The target is a reverse transcriptase zinc-binding domain-containing protein from the fungal family Mucoraceae, and the sequence studied may be a single domain of it. Its site is largely helical, with tryptophans and smaller hydrophobic side chains interspersed with basic residues.

The target sequence is: MGPPLRLPVHLRLSPASWRLFWSLDMPVKAFTPWWSLLHDRVAHHLWCHRVVPAKVPSPTCALCGLAPEDLYHFVVGCPFKTHYWRDVVSSLSLQDLLPTGMAFWTALNSLCSQDMVILDEDVLVSLGAPYSTLWKYHWRCVINTEPWISTAAMNMFRQNHNLFYSFTSISSASDQVGTLALPSINS

The starting design is a minibinder of 67 residues: MEKVSEEEETKALSDLLNAFEELHDKDNPTPEDYDTIDELFDTAKELAPGNIIETYFKGIKLVLKVL

This is the structural model for those sequences.
């Protein structure tokens, strides 16, 4: 089964979905890789091969060597990325909502579950660290000619997850509703 | 295919790289900042197709330093 079809960039997300994306409470380091995905600004190996075949004579994934690296392969289809997403879904306890790499692909490209239901903002925010980590580690491996090591990828994910989110403060605040100071903005 | 001057190619690539640098320096980038990068990328892709990949990777490396 091939990857799902992607709409053109200007139709990929509805205006409401774009407003949701820009409203996500994530650091810059999570936005830029995700925006790049949504806008076809990922220089995956197949694209590089098509643009400059003399300099990039093969479209084959530099990490696995098994298939052309199109965008789906870059994000999910590479065996190293498939394994990574399996570990991420376990770590985030999202197996019921996002059980597969294809579910992460759909969530990243549409902000929806595979049933095409808009995901909760908290779920979407939680995707920032694992995708940012995948993007950063991929380029580190390719640029430095280093192998993808699954334990290293997961260690980077855990570090970035902790840096992106104040999980200890948020957990304490939600346990003690009566003491939580809410923002003064109208919601 | 119309010949694009070296000056036009250089400016398109420089503008794109400068936009990545500006994004790197911001604490809270806006959708407009990303729209600017998107427009400059399309311009550079049209005017300097042979060099856009190198400039894109320079931009990625700047973003990676922030990340």
């Amino acid at each position: 089964m091939g990857p799902p079809l992607r709409l053109p960039v200007h139709l990929r997300l509805s205006p409401a979905s774009w407003r949701l994306f820009w409203s996500l409470d994530m650091p810059v380091k999570a936005f830029t890789p995700w925006w790049s995905l949504l806008h076809d600004r990922v220089a995956h190996h197949l694209w590089c091969h098509r643009v400059v075949p003399a300099k990039v004579p093969s479209p084959t994934c530099a990490l696995c060597g098994l298939a052309p690296e199109d965008l789906y392969h870059f994000v999910v289809g590479c065996p190293f990325k498939t394994h990574y997403w399996r570990d991420v879904v376990s770590s985030l306890s999202l197996q019921d909502l996002l059980p597969t790499g294809m579910a992460f692909w759909t969530a990243l490209n549409s902000l929806c579950s595979q049933d095409m239901v808009i995901l909760d903002e908290d779920v979407l925010v939680s995707l920032g660290a694992p995708y940012s980590t995948l993007w950063k580690y991929h380029w580190r491996c390719v640029i430095n000619t280093e192998p993808w090591i699954s334990t290293a990828a997961m260690n980077m994910f855990r570090q970035n997850h902790n840096l992106f989110y104040s999980f200890t403060s948020i957990s304490s605040a939600s346990d003690q509703v009566g003491t939580l100071a809410l923002p003064s903005i109208n919601s | 295919m119309e010949k694009v001057s070296e000056e036009e190619e250089t400016k398109a690539l420089s503008d794109l790289l400068n936009a990545f640098e500006e994004l790197h320096d911001k604490d809270n980038p806006t959708p407009e900042d990303y729209d600017t990068i998107d427009e400059l990328f399309d311009t550079a892709k049209e005017l300097a197709p042979g060099n856009i990949i190198e400039t894109y990777f320079k931009g990625i490396k700047l973003v990676l330093k922030v990340l």

All structures and outcomes described here are model predictions, and none has been checked by experiment.

At the outset, the binder's second helix sets Tyr34 against target Trp22, Thr32 and Trp35, while its Asp38 and Asp42 form salt bridges with target Arg41. The third helix lays hydrophobic side chains along target Trp47, Trp135 and Trp139, and the binder's terminal Leu67 reaches target Lys29, Trp135 and Lys136. Each design is made from, and compared with, the best one so far, called the parent.

The first design changes proline 31 to lysine, and the modelled interface improves. Both residues lie against target Trp22 from the start of the binder's second helix, and elsewhere binder Phe41 loses its contact with target Trp47. The contacts offer no clear reason for the gain. This design becomes the parent.

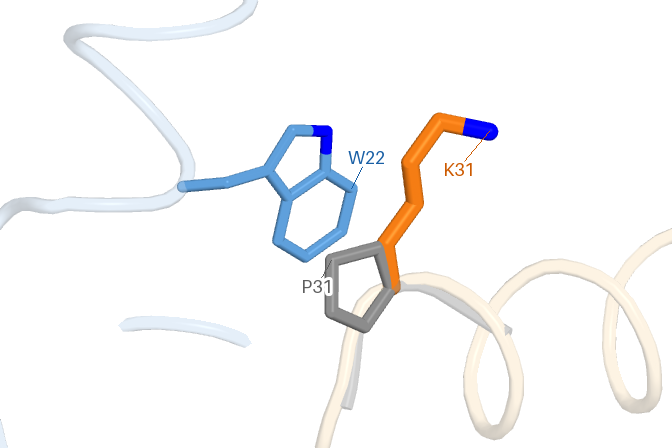
Proline 31 to lysine beside target Trp22, with the old side chain in gray, the new one in orange and the target in blue. Only one of the repeated predictions is pictured each time, with dashes for its possible hydrogen bonds; the text counts only contacts that most of the models share.

With leucine 64 to asparagine, computed binding goes down. Leucine, in the third helix, rests on target Lys136 and Trp139, whereas asparagine keeps only Lys136, and binder Val66 also parts from target Lys29. The loss of hydrophobic contact with the tryptophan may be the cost in this parent, which stays unchanged.

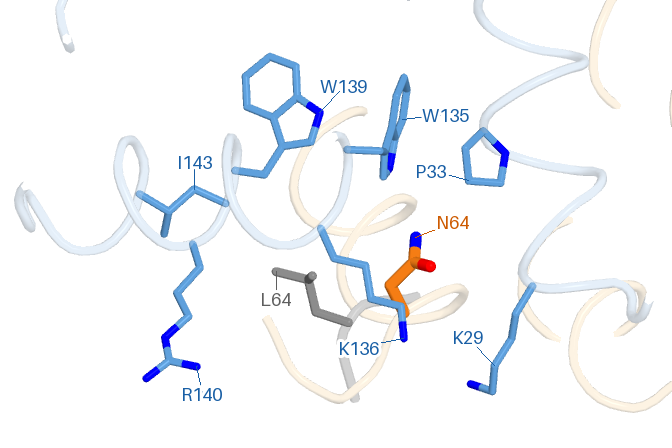
Leucine 64 to asparagine, with target residues including Trp135, Lys136 and Trp139.

Changing proline 29 to tyrosine makes the modelled interaction much weaker. The proline sits in the loop before the second helix and touches target Val28. The tyrosine design cannot be placed reliably on the target, so its contacts are unknown and the edit is discarded.

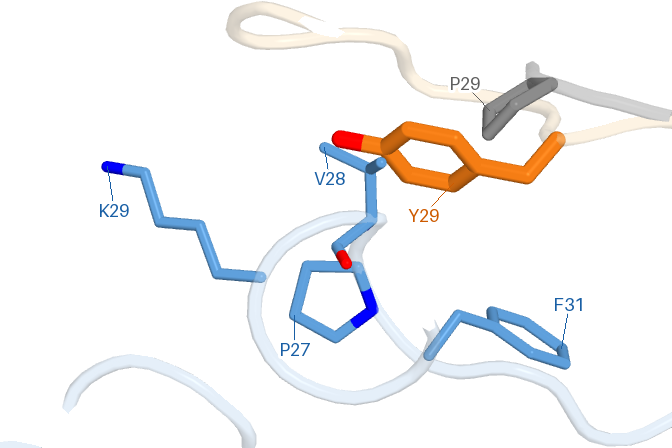
Proline 29 to tyrosine, overlaid on the parent's pose near target Pro27, Val28, Lys29 and Phe31.

The next design pairs isoleucine 52 to tryptophan with leucine 67 to glutamine, and the modelled interface deteriorates sharply. In the parent, Ile52 of the third helix has no consistent target contact, while Leu67 lies against target Lys29 and Lys136. No dependable arrangement of the complex emerges. Either the added bulk or the more polar terminus could be responsible, and neither edit is kept.

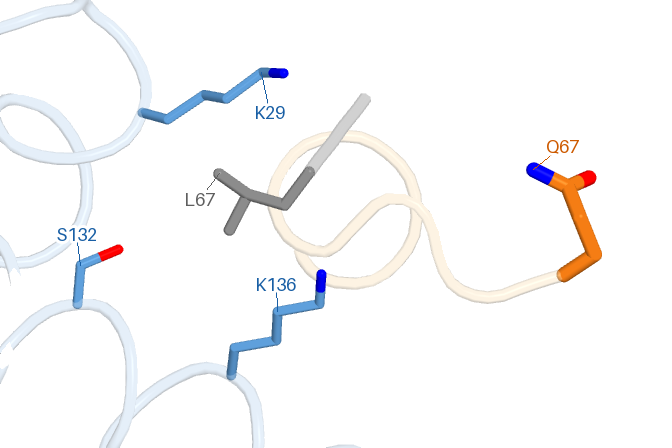
Leucine 67 to glutamine, overlaid on the parent's pose near target Lys29, Ser132 and Lys136.

Proline 29 to methionine sends computed binding far down. The proline's contact with target Val28 again gives way to an uncertain placement of the whole binder. Since an aromatic and a flexible side chain fare alike, the loop may depend on proline's compact shape or its restraint of the backbone. Proline stays.

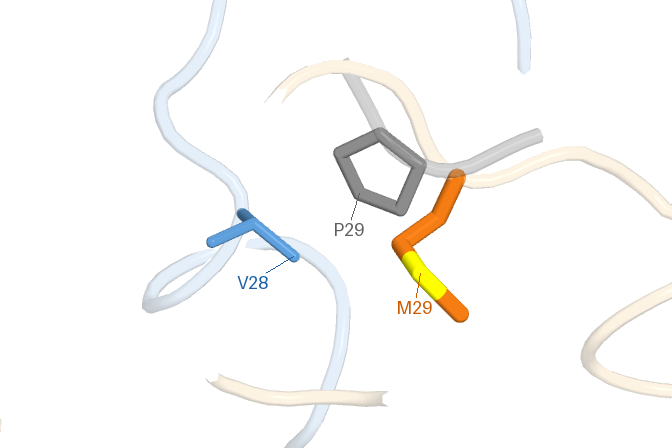
Proline 29 to methionine beside target Val28.

When the edit is lysine 26 to tyrosine, the modelled interaction gets weaker. Either residue at this loop position only grazes target Val28, so the ring finds no new surface to cover. Binder Val66 loses its contact with target Lys29, but nothing local explains the decline, and the parent stands.

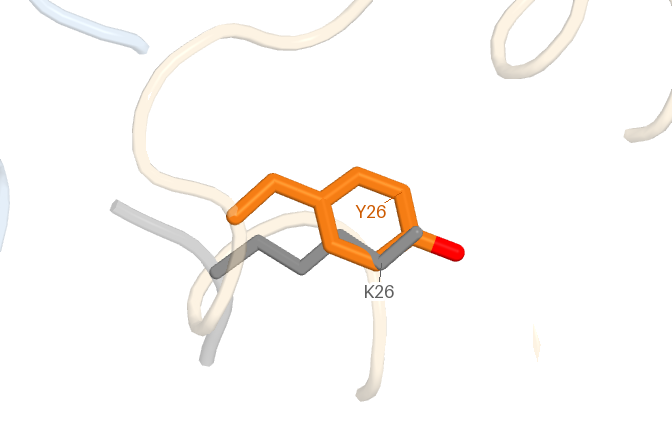
Lysine 26 to tyrosine, with no target residue near enough to be drawn.

Combining leucine 23 to valine with lysine 26 to isoleucine causes a large deterioration of the modelled interface. Binder Leu23, in the first helix, just brushes target Val28 and Thr32, and Lys26 is similarly peripheral, yet the edited binder has no reliable position on the target. The β-branched replacements might disturb the end of the helix and its loop, although their effects cannot be separated. Both are dropped.

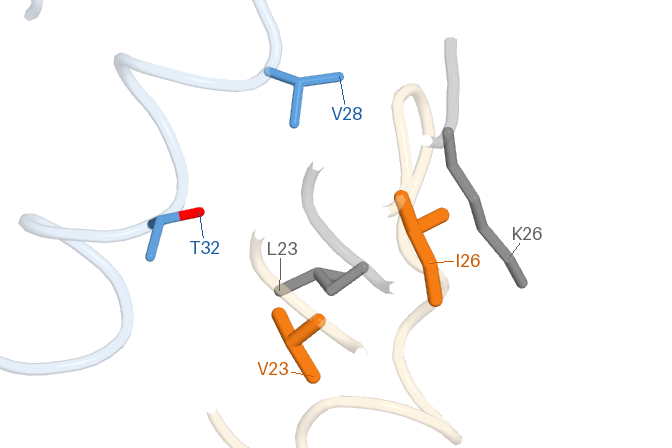
Leucine 23 to valine and lysine 26 to isoleucine, with target Val28 and Thr32.

Computed binding goes down with lysine 61 to leucine. Both side chains meet target Ile143 from the third helix, but the binder shifts. Its Leu64 gains target Lys29 and its Val66 gains target Lys136, while its His24 loses contact with target Val28 and Thr32, including a hydrogen bond to the threonine. The shift appears to cost more than it returns, so lysine is retained.

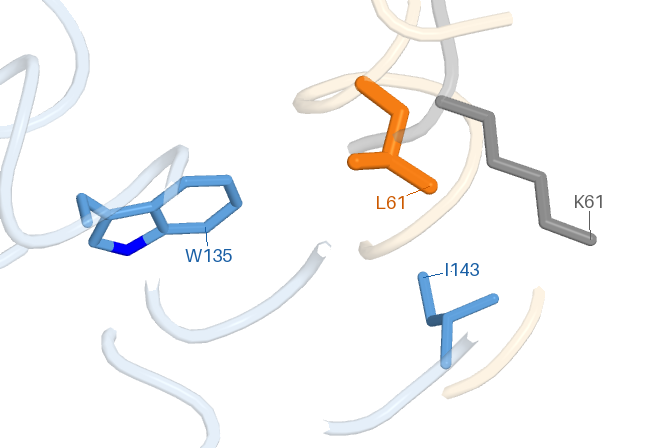
Lysine 61 to leucine, with target Trp135 and Ile143.

Asparagine 28 to aspartate, lysine 45 to glutamate and isoleucine 53 to leucine come together in the next design, and the modelled interaction gets stronger. In the second helix, Lys45 holds a positive charge near target Arg41, and glutamate replaces that likely repulsion with a salt bridge. Loop residue 28 has no lasting target contact in either form. In the third helix, Leu53 keeps target Cys48 and Val52 but gives up Trp47 and Val51. Binder Tyr56 now meets target Trp47 and loses its hydrogen bond to the backbone of target Arg41, while binder Leu64 gains target Trp135. The charge reversal is a plausible contributor, but no design isolates it. All three edits pass into the new parent.

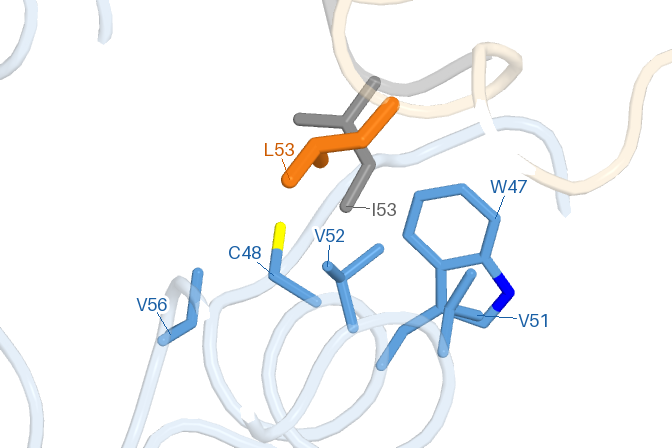
Isoleucine 53 to leucine among target Trp47, Cys48, Val51, Val52 and Val56.

With aspartate 38 to glutamate and leucine 67 to glutamine, computed binding falls steeply. The longer acid in the second helix keeps target Trp35 and His39 but loses both the salt bridge and the backbone hydrogen bond to target Arg41. Gln67 still touches target Lys29 and Lys136, but lacks leucine's contact with Trp135 and its backbone hydrogen bond to Lys136. Binder Tyr56 trades target Trp47 for hydrogen bonds to the backbone of target Arg41 and Ala43, and binder Leu23 gains target Val28. The losses at either edited position may outweigh these gains, and the design is set aside.

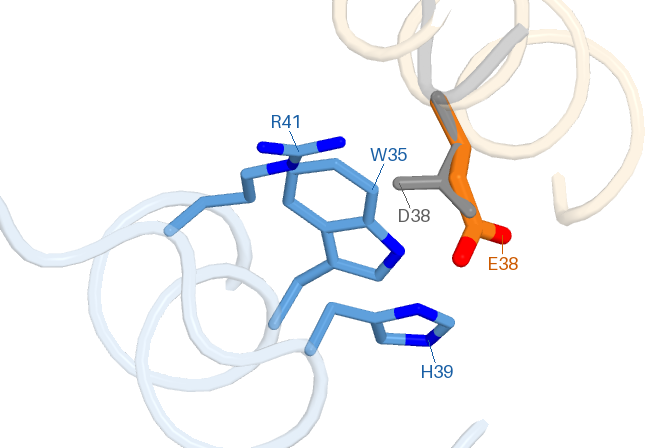
Aspartate 38 to glutamate, with target Trp35, His39 and Arg41.

On changing phenylalanine 41 to tryptophan, the modelled interface deteriorates. Phenylalanine, in the second helix, lies against target Trp35 and Arg41, and the larger ring keeps Arg41 but exchanges Trp35 for Trp47. Binder Gly50 gains a backbone hydrogen bond to target Lys55, and binder Tyr56 reaches target Trp139. However, the salt bridge from binder Glu45 disappears, as do the links from binder His24 to target Val28 and Thr32. The indole seems to fit only at the expense of other interactions, and phenylalanine remains.

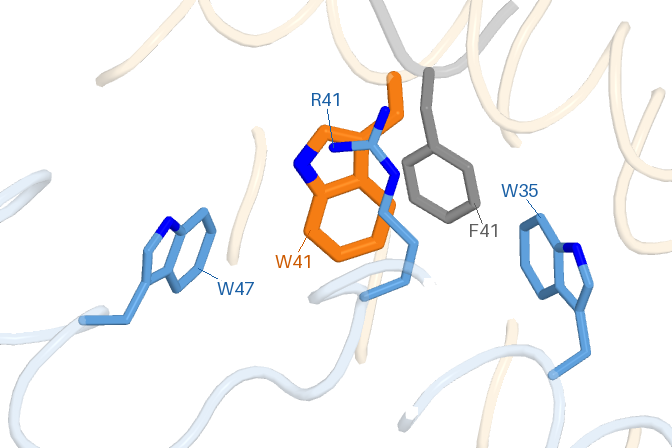
Phenylalanine 41 to tryptophan, with target Trp35, Arg41 and Trp47.

A design carrying phenylalanine 41 to glutamine, glutamate 45 to asparagine and leucine 67 to glutamine has a far weaker modelled interaction. It removes the ring against target Trp35, an acid paired with target Arg41 and the leucine against target Trp135, and no trustworthy pose results. Neutral amides are probably poor substitutes for such groups, though the share of each edit is unknown. None is carried forward.

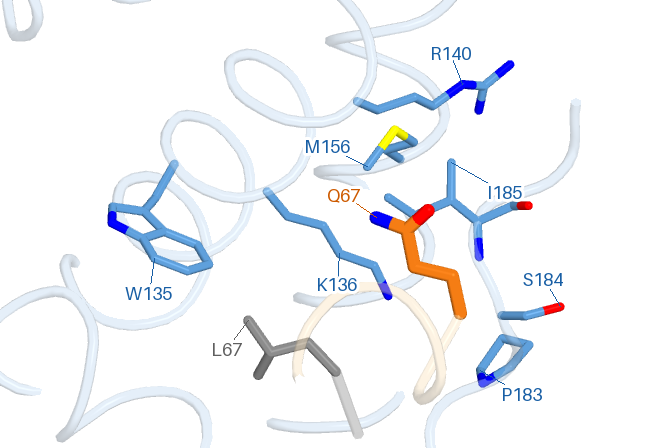
Leucine 67 to glutamine, overlaid on the parent's pose, with target residues including Trp135, Lys136 and Arg140.

Glycine 59 to alanine together with leucine 64 to asparagine makes computed binding go up. Residue 59 has no steady contact with the target before or after, although alanine generally stabilizes a helix relative to glycine. Asn64 leaves target Trp139, keeps Trp135 and Lys136, and adds a hydrogen bond to the Lys136 backbone. Along the same helix, Phe57 gains target Cys48 and Val63 gains target Thr32. The same asparagine is unfavorable alone in an earlier parent, where it lacks this hydrogen bond, so either its value depends on context or alanine compensates for it. Both edits enter the parent.

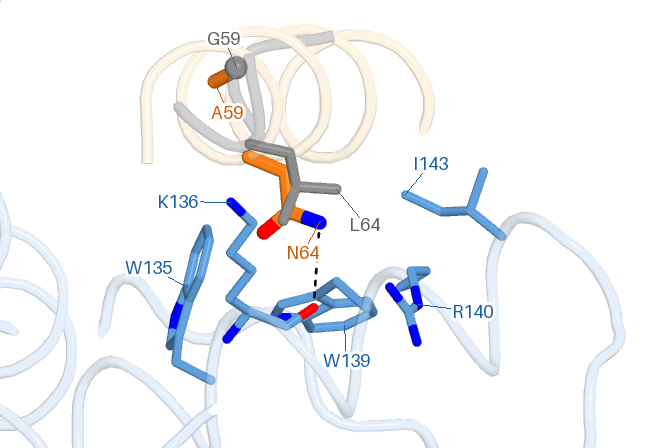
Leucine 64 to asparagine and glycine 59 to alanine, with target residues including Trp135, Lys136 and Trp139.

Lysine 31 to proline restores the starting residue, and the modelled interface improves. The contact with target Trp22 persists, and the differences lie elsewhere. Binder Asn64 now hydrogen-bonds to target Trp135 instead of resting on it, and binder Leu67 gains target Pro33, while binder His24 and Ile60 lose target Val28 and Trp135, respectively. Because the opposite edit is also favorable in the starting design, the preference here seems to depend on the rest of the binder. This design becomes the parent.

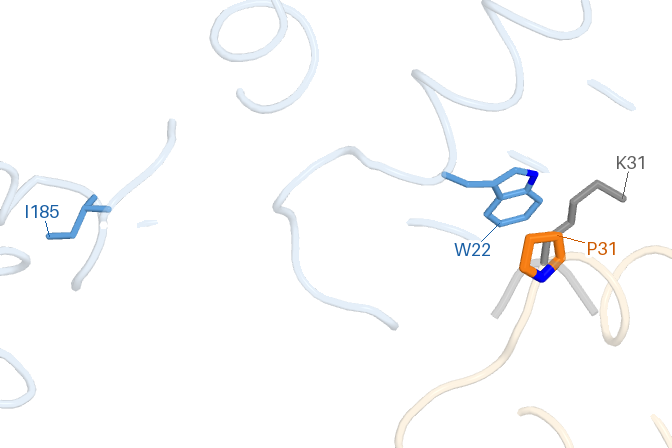
Lysine 31 to proline, with target Trp22 and Ile185.

The modelled interaction gets much weaker with tyrosine 34 to leucine, phenylalanine 41 to tyrosine and valine 63 to aspartate. In the parent, Tyr34 nestles among target Trp22, Thr32 and Trp35 and hydrogen-bonds to Thr32, Phe41 covers target Trp35 and Arg41, and Val63 touches target Thr32. The edited binder cannot be positioned with confidence. Losing the ring at 34, adding a hydroxyl at 41 or burying a charge at 63 could each contribute, and the parent is kept.

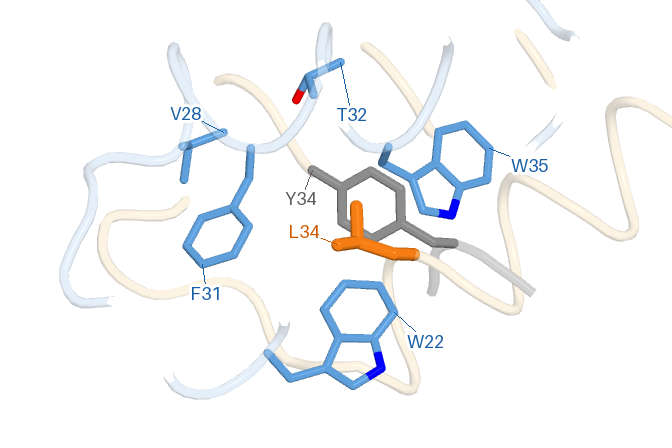
Tyrosine 34 to leucine, with target residues including Trp22, Thr32 and Trp35.

The best design overall is therefore the one that restores Pro31. It differs from the start by asparagine 28 to aspartate, lysine 45 to glutamate, isoleucine 53 to leucine, glycine 59 to alanine and leucine 64 to asparagine. Its computed binding is far above that of the start, and its interface is predicted with confidence.

Its sequence is: MEKVSEEEETKALSDLLNAFEELHDKDDPTPEDYDTIDELFDTAEELAPGNILETYFKAIKLVNKVL

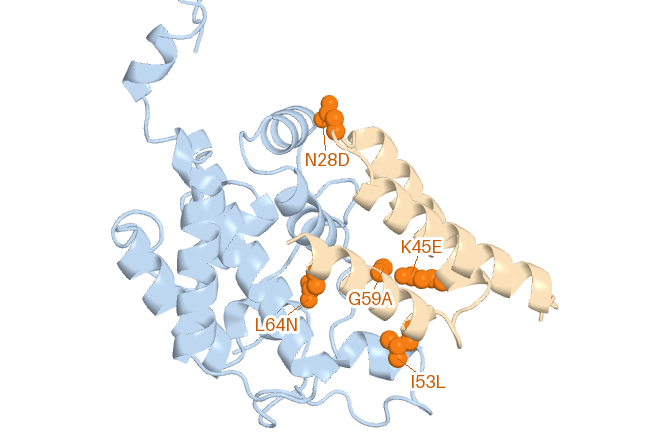
The whole final complex, with the target in pale blue, the binder in pale orange and the side chains that differ from the start as orange spheres.

Against this target, the predictions favor a second helix that surrounds target Arg41 with acids, here Asp38, Asp42 and Glu45, and covers target Trp35 with Tyr34, Ile37 and Phe41. They favor a largely hydrophobic face on the third helix, with Ile52 and Tyr56 on target Trp47, Leu53 on target Cys48, and Phe57 and Ile60 on target Trp139. At the edges they favor Pro29 beside target Val28 and Leu67 beside target Trp135 and Lys136. Binder Asn64 is supported only in company with Ala59, and the choice at position 31 depends on context.

The predictions disfavor replacing binder Pro29, enlarging Phe41 to tryptophan, and exchanging Lys26 or Lys61 for the more hydrophobic residues tried. Every design with glutamine at 67 shows much lower computed binding, although that edit never occurs alone. Edits at binder Tyr34 and Asp38 are likewise seen only in unfavorable combinations, so the cautious choice is to keep the tyrosine, the short acid and the terminal leucine.